# Reading a minibinder's interface with a gene transfer agent family protein

The target, a bacterial gene transfer agent family protein: MANKAKGIVKLNGDYSLRYTTNALVELEDAIGLTLPEILVRFERGGLGFKAIRTIVWAGLLHQFDNGDGTYDITQKEVGDLIDELGFEAVIEKAATALESAFPQSENKPNRETRRQGIEKN

The starting binder, 67 residues long: MDEERALELMARIMALQLRIGAAMIRIGKKSDGPTGNPEIDRRIYEEDYRRYRRELAEAKAELAALQ

Predicted structure:
């Protein structure tokens, strides 16, 4: 896995988002669905407030990890934060954090060159 | 293996779904945007929406191919 842990996106001076593998596990647990099932749910129903709040909550967990499997931030506190900072702004920053944590860039070599066995070489 | 690529794609799909939601809200509002002209900004957001939808379809297709 090439997650470089560069996914930190500031929400404001006190809060930042970072999506680790553990954040995604906690997201699945909180919603009660696997990640693929969550994605299907989003597509069919669009963005539900509960799902969005939970996605944001999962992204905050890195900052509030007690080290014993519990986290020092509640869904209500996340909802209050979203209200304070603006719904659109928070969810765009969450999208940015997700993209940064799992970059899509692939350093795939040219398959035609590799398949043909170094014709240019 | 492919599990790592599947995770990357699922995170990208989620990010795209969030950005699509934001674009839809912005298209429906009279919010100021990058140029300050509501008609031009609306077209920018509509083009963003269409681009995100295309990227989403591509990511979903790639994820399905891994399965």
């Amino acid at each position: 896995m090439a997650n470089k842990a560069k996914g930190i996106v500031k929400l404001n001076g006190d809060y930042s988002l970072r999506y680790t593998t553990n954040a995604l596990v906690e997201l699945e647990d909180a919603i009660g669905l696997t990640l693929p099932e969550i994605l299907v749910r989003f597509e069919r129903g669009g963005l539900g407030f509960k799902a969005i709040r939970t996605i944001v909550w999962a992204g905050l967990l890195h900052q509030f990890d007690n080290g014993d499997g519990t986290y020092d931030i509640t869904q209500k506190e996340v909802g209050d934060l979203i209200d304070e900072l603006g719904f659109e702004a928070v969810i765009e920053k969450a999208a940015t954090a997700l993209e940064s944590a799992f970059p899509q860039s692939e350093n795939k070599p040219n398959r035609e060159t590799r398949r043909q066995g170094i014709e240019k070489n | 293996m492919d599990e790592e690529r599947a995770l990357e794609l699922m995170a990208r799909i989620m990010a795209l779904q969030l950005r699509i939601g934001a674009a839809m809200i912005r298209i429906g509002k009279k919010s100021d945007g990058p140029t300050g002209n509501p008609e031009i900004d609306r077209r920018i957001y509509e083009e963003d929406y269409r681009r995100y939808r295309r990227e989403l379809a591509e990511a979903k297709a790639e994820l399905a191919a891994l399965q």

The binder's first helix lies across a largely helical site on the target. Hydrophobic target residues there include Leu39, Phe42, Ile55, Ile91 and Leu98, with acidic Glu88, Glu92 and Glu99 nearby and a loop carrying Phe102 and Gln104 at one end.

All structures and outcomes here are model predictions, untested by experiment. Each round makes one mutation in the binder's best design so far, initially the starting sequence.

## 1. Arg12→Ala

What happens when Arg12, in the first helix, is cut back to alanine?

Result: The variant scores about level with the start. The arginine rests against the target's Gln104, while alanine holds no lasting contact, so that touch appears dispensable.

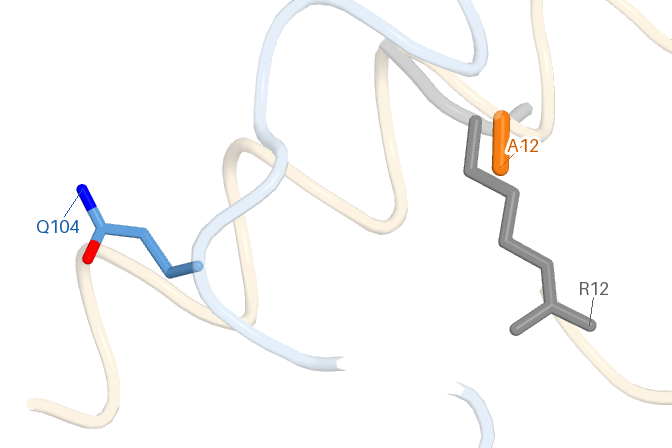
Arg12→Ala near target Gln104, with the old side chain gray, the new one orange and target residues blue. Dashes in these pictures mark polar contacts in a single prediction; the text counts only contacts that most of the models share.

## 2. Arg26→Trp

How does tryptophan fare in place of Arg26, late in the same helix?

Result: It scores below the start. Arg26 lies against the target's Glu92 and forms a salt bridge with it. The uncharged ring cannot make that pairing and finds no stable replacement.

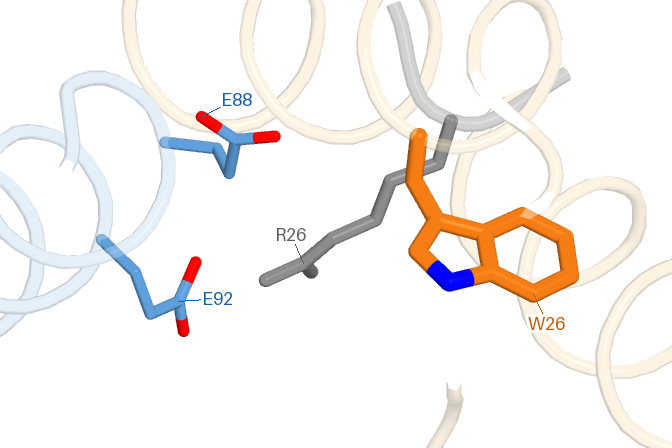
Arg26→Trp with target Glu88 and Glu92.

## 3. Arg5→Val

Does valine at position 5, early in the helix, change anything?

Result: The design scores much as before. Arg5 only grazes the target's Gln104 and valine makes no regular contact, so little seems to be at stake.

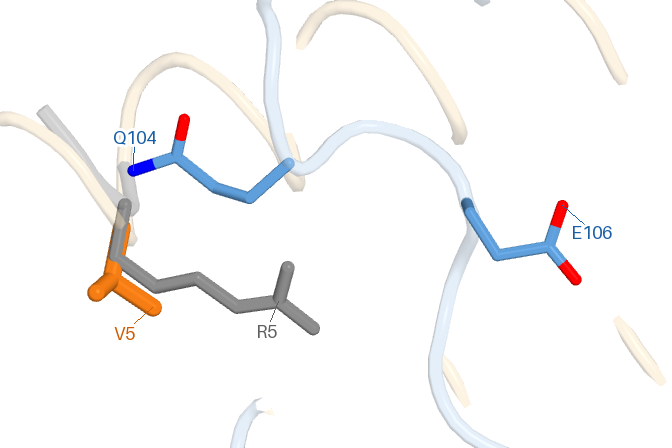
Arg5→Val with target Gln104 and Glu106.

## 4. Arg12→Leu

What about a hydrophobic leucine at position 12?

Result: This is effectively a tie. Contact moves from the target's Gln104 to Glu99, a charged residue that probably offers leucine little reward.

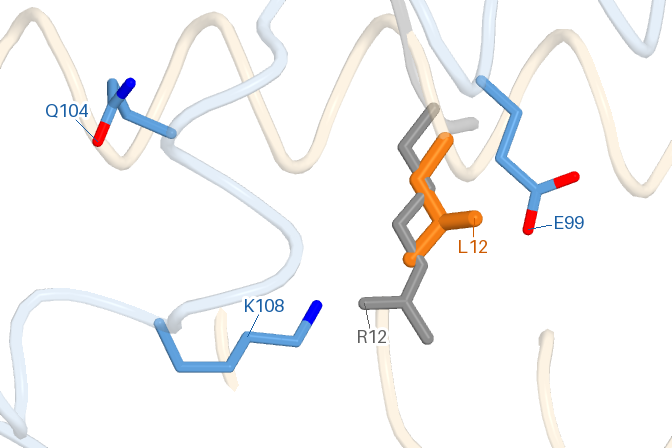
Arg12→Leu with target Glu99, Gln104 and Lys108.

## 5. Met14→Glu

What follows if Met14, in mid-helix, becomes glutamate?

Result: The mutant scores far below the start. Methionine nestles among the target's Leu27, Leu39, Ile55 and Leu98; with glutamate, no reliable binding arrangement is predicted. The likely cause is the cost of taking a charge out of water and surrounding it with hydrocarbon.

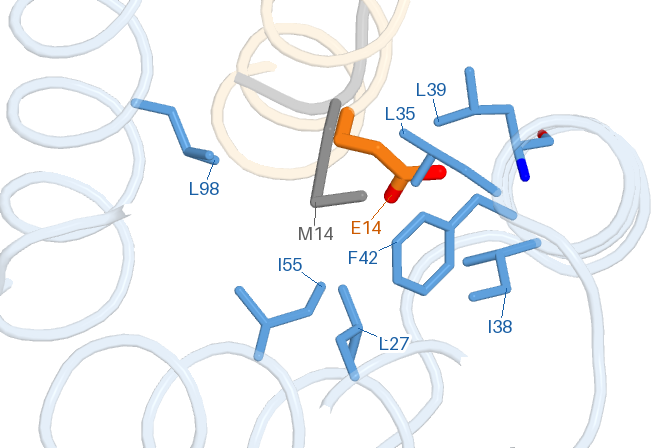
Met14→Glu laid onto the earlier pose, with target residues including Leu27, Leu39, Ile55 and Leu98.

## 6. Arg26→Phe

How does phenylalanine do at position 26?

Result: It too falls below the start. The salt bridge to the target's Glu92 disappears, and the ring settles against nothing. Aromatic side chains seem poorly matched to this acidic patch.

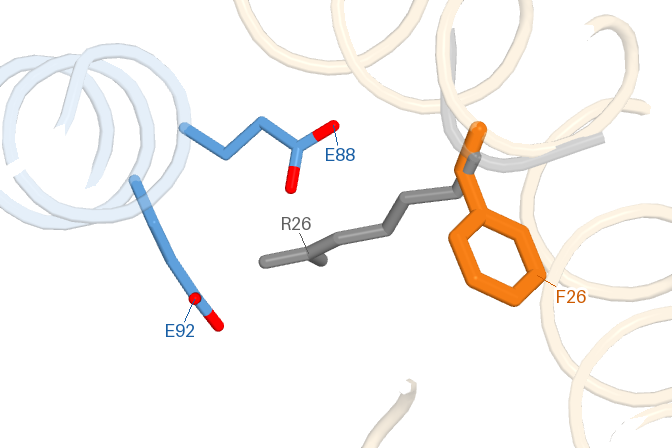
Arg26→Phe with target Glu88 and Glu92.

## 7. Arg5→Gly

What if position 5 loses its side chain altogether?

Result: There is no appreciable change. The faint touch on the target's Gln104 goes, and although glycine tends to loosen helices, it is tolerated this near the chain's beginning.

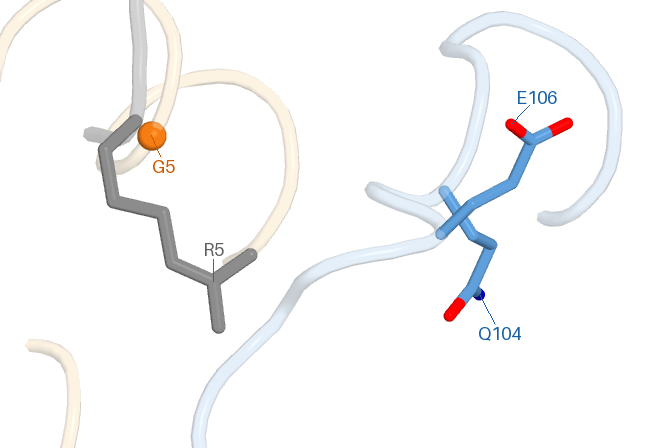
Arg5→Gly with target Gln104 and Glu106.

## 8. Leu18→Ala

What does shrinking mid-helix Leu18 to alanine do?

Result: The variant scores roughly even with the start. Leucine contacts the target's Ile55, Ala94 and Ala95; alanine meets Ala95 and Leu98 as the binder shifts position. The binder's Met10 leaves target Leu35 and Pro36, while its Met14 gains Phe102 and its Gln17 gains packing with Leu39 and Val40. This resettling may offset the lost bulk.

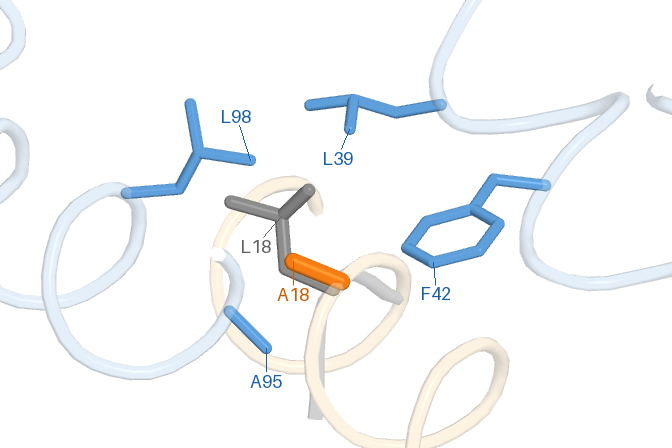
Leu18→Ala, the old binder laid onto the new pose, with target Leu39, Phe42, Ala95 and Leu98.

## 9. Met10→Ala

And the same trimming at Met10, two turns earlier?

Result: This one scores below the start. Methionine spans the target's Leu35, Pro36 and Leu39, but alanine reaches only Leu35, and the binder's Met14 also loses Leu39. A long nonpolar side chain seems needed to cover this patch.

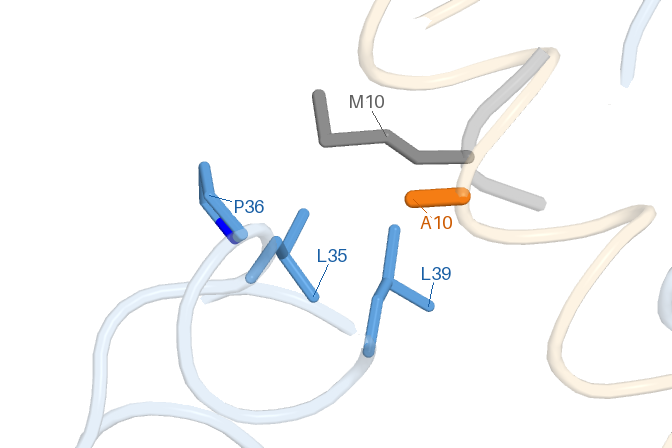
Met10→Ala with target Leu35, Pro36 and Leu39.

## 10. Asp32→Tyr

Does it matter if Asp32, in the binder's loop, becomes tyrosine?

Result: The two designs score alike. Neither side chain stays in touch with the target. A salt bridge appears elsewhere, between binder Arg12 and target Glu99, without evident benefit.

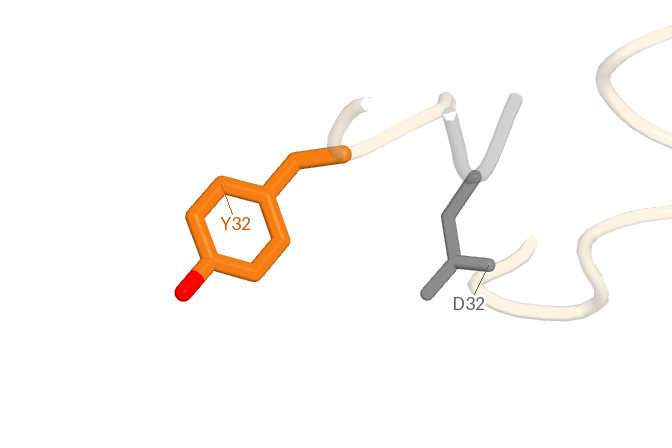
Asp32→Tyr, with no target residue close enough to draw.

## 11. Leu18→Asp

How is aspartate received at position 18?

Result: It lands far below the start. Where leucine sits against the target's Ile55, Ala94 and Ala95, aspartate leaves the complex without a dependable predicted pose. Since alanine is tolerated, buried charge is a likelier culprit than reduced size.

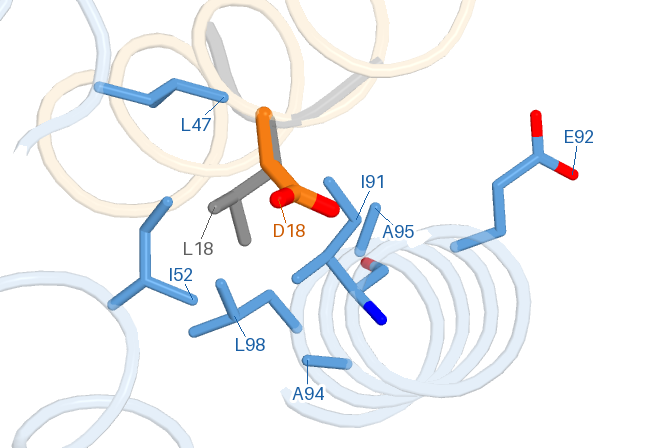
Leu18→Asp laid onto the earlier pose, with target residues including Ile91, Ala94, Ala95 and Leu98.

## 12. Arg12→Gln

What does neutral, polar glutamine do at position 12?

Result: The outcome is essentially unchanged. Contact with the target's Gln104 lapses again. With alanine, leucine and glutamine all accepted, this position looks permissive.

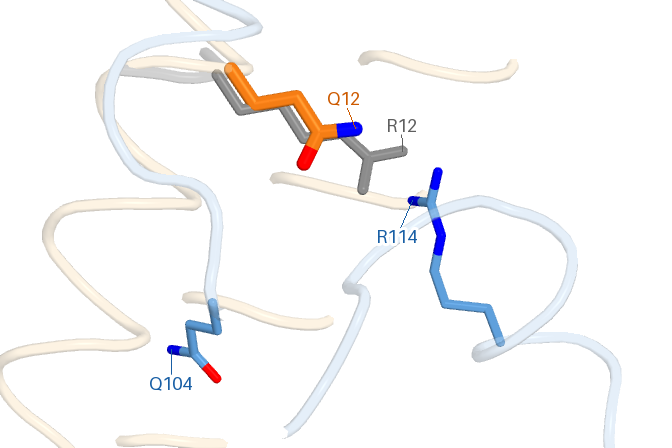
Arg12→Gln with target Gln104 and Arg114.

## 13. Ala22→Lys

What happens when Ala22, in the helix's later half, grows into lysine?

Result: It scores on a par with the start. Alanine touches the target's Ile91 and Glu92; lysine lies along Glu88 and Ile91 and forms a salt bridge with Glu92. The binder's Arg26, however, switches its own bridge from Glu92 to Glu88, so the charges may mostly be trading partners.

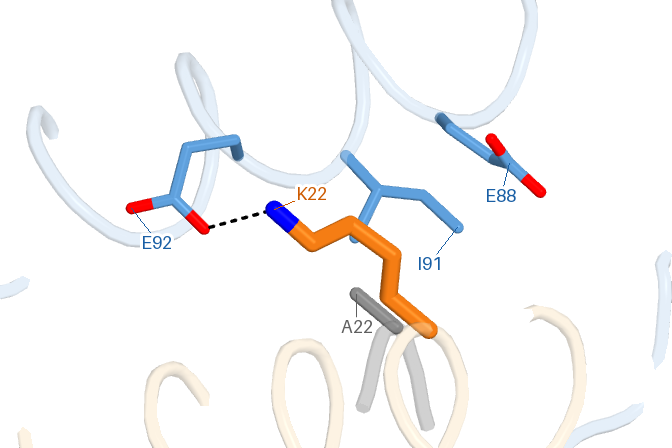
Ala22→Lys with target Glu88, Ile91 and Glu92.

## 14. Glu3→Arg

What comes of reversing the charge at position 3, near the helix's beginning?

Result: The mutant scores above the start and becomes the best design so far, so Arg3 is carried forward. Neither residue engages the target, leaving no direct explanation. Elsewhere, binder Glu8 gains a hydrogen bond to target Ser105, Leu18 reaches target Leu47, and Ala22 reaches target Glu88, so the effect may be indirect.

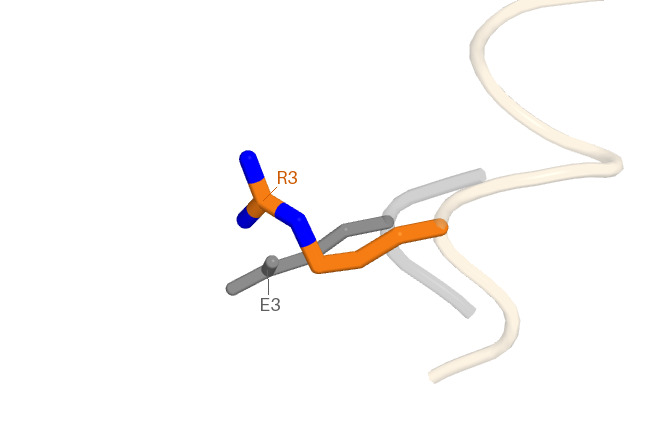
Glu3→Arg, with no target residue near enough to be shown.

## 15. Ile25→Met

How does flexible methionine compare with branched Ile25, late in the helix?

Result: It scores below the best design so far. Both contact the target's Phe87 and Glu88, though the stiffer isoleucine may fit better. Farther away, binder Glu8 loses hydrogen bonds to target Gln104 and Ser105, so the cause is hard to place.

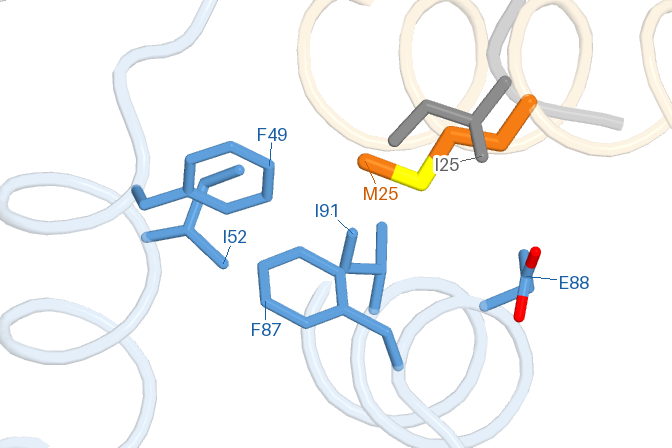
Ile25→Met with target residues including Phe87, Glu88 and Ile91.

## 16. Arg26→Lys

What if position 26 keeps its positive charge, as lysine?

Result: The design drops below the best so far. Lysine preserves both the contact with target Glu88 and the salt bridge to Glu92, so charge alone seems insufficient. Arginine's broad guanidinium group, absent from every replacement tried, may pair better. Distant hydrogen bonds around target Gln104 and Ser105 also change, which clouds that inference.

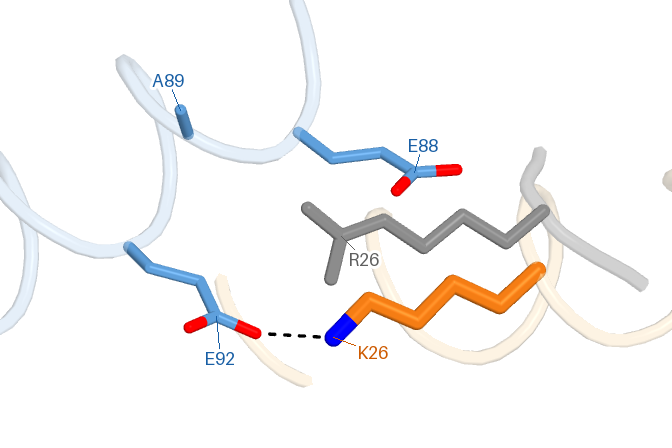
Arg26→Lys with target Glu88, Ala89 and Glu92.

## 17. Ala15→Gly

What is the effect of removing the methyl group of mid-helix Ala15?

Result: Glycine scores below the best design so far. Alanine fits against the target's Ala95 and Glu99, whereas glycine merely brushes these and Leu98. Hydrogen bonds to target Gln104 and Ser105 are lost too. Looser packing and a more flexible helix could both contribute.

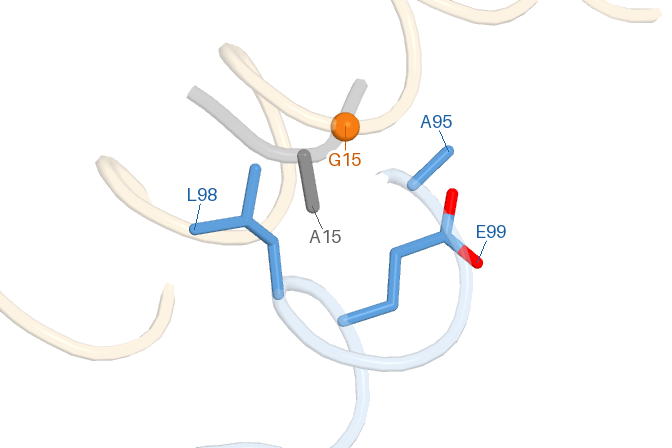
Ala15→Gly with target Ala95, Leu98 and Glu99.

## 18. Gly21→His

What happens when Gly21, in the same helix, becomes histidine?

Result: Histidine scores above the best design so far and is kept alongside Arg3. Glycine scarcely reaches the target's Ile91, while the ring contacts Leu47, Ile52, Phe87 and Ile91. It appears to fill an empty hydrophobic hollow, and replacing glycine may also steady the helix.

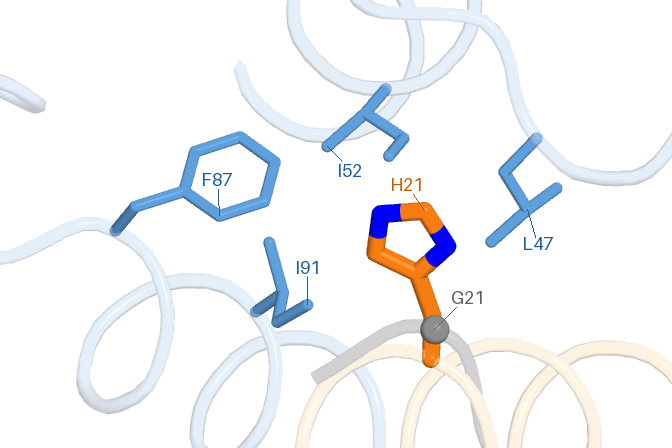
Gly21→His with target Leu47, Ile52, Phe87 and Ile91.

## 19. Ala22→Leu

How does leucine fare next door, at position 22?

Result: It scores above the best design so far and is retained. Leucine meets the same target residues as alanine, Glu88, Ile91 and Glu92, presumably covering them more fully. Binder Leu18 gains target Ile91, and Arg26 now bridges to Glu88 as well as Glu92. Unlike lysine, tried in an earlier background, leucine adds bulk without a competing charge, which may explain the difference.

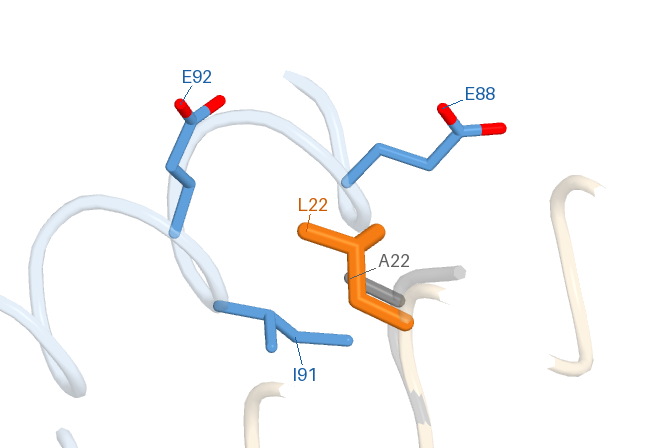
Ala22→Leu with target Glu88, Ile91 and Glu92.

## What this target wants from a binder

The overall best design combines Glu3→Arg, Gly21→His and Ala22→Leu. It scores far above the start, with a confidently predicted interface.

Its sequence: MDRERALELMARIMALQLRIHLAMIRIGKKSDGPTGNPEIDRRIYEEDYRRYRRELAEAKAELAALQ

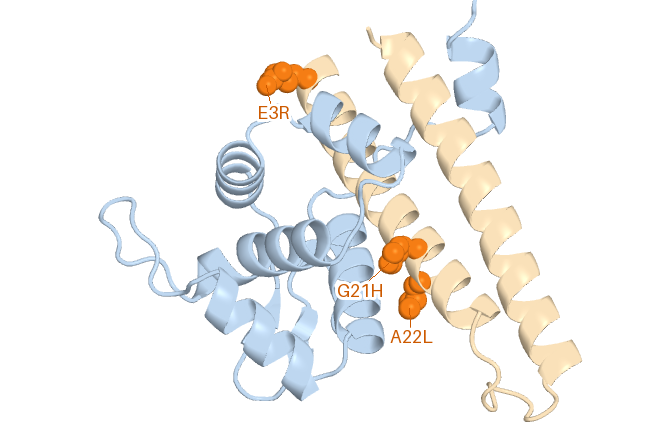
The final complex, target pale blue and binder pale orange, with side chains that differ from the start as orange spheres.

The predictions favor a helix with an uncharged, hydrophobic central face. Binder Met10 covers target Leu35, Pro36 and Leu39, while Met14 and Leu18 meet the surface around target Ile55. Position 18 also accepts alanine, with a shifted pose. Further along, the favored residues are Ala15 against target Ala95, His21 against Leu47 and Ile52, Leu22 over Ile91, and Ile25 beside Phe87.

At the acidic edge, the predictions favor Arg26, paired with target Glu88 and Glu92. The binder's Arg19 and Lys29 bridge to target Glu99 and Glu88, and its Lys60 to Glu43, though these are never varied. Arg3 helps for unclear reasons, and positions 5, 12 and 32 tolerate the changes tried.

Above all, the predictions argue against acidic residues at binder positions 14 and 18. They also disfavor alanine at 10, glycine at 15, methionine at 25, and aromatic rings or lysine at 26.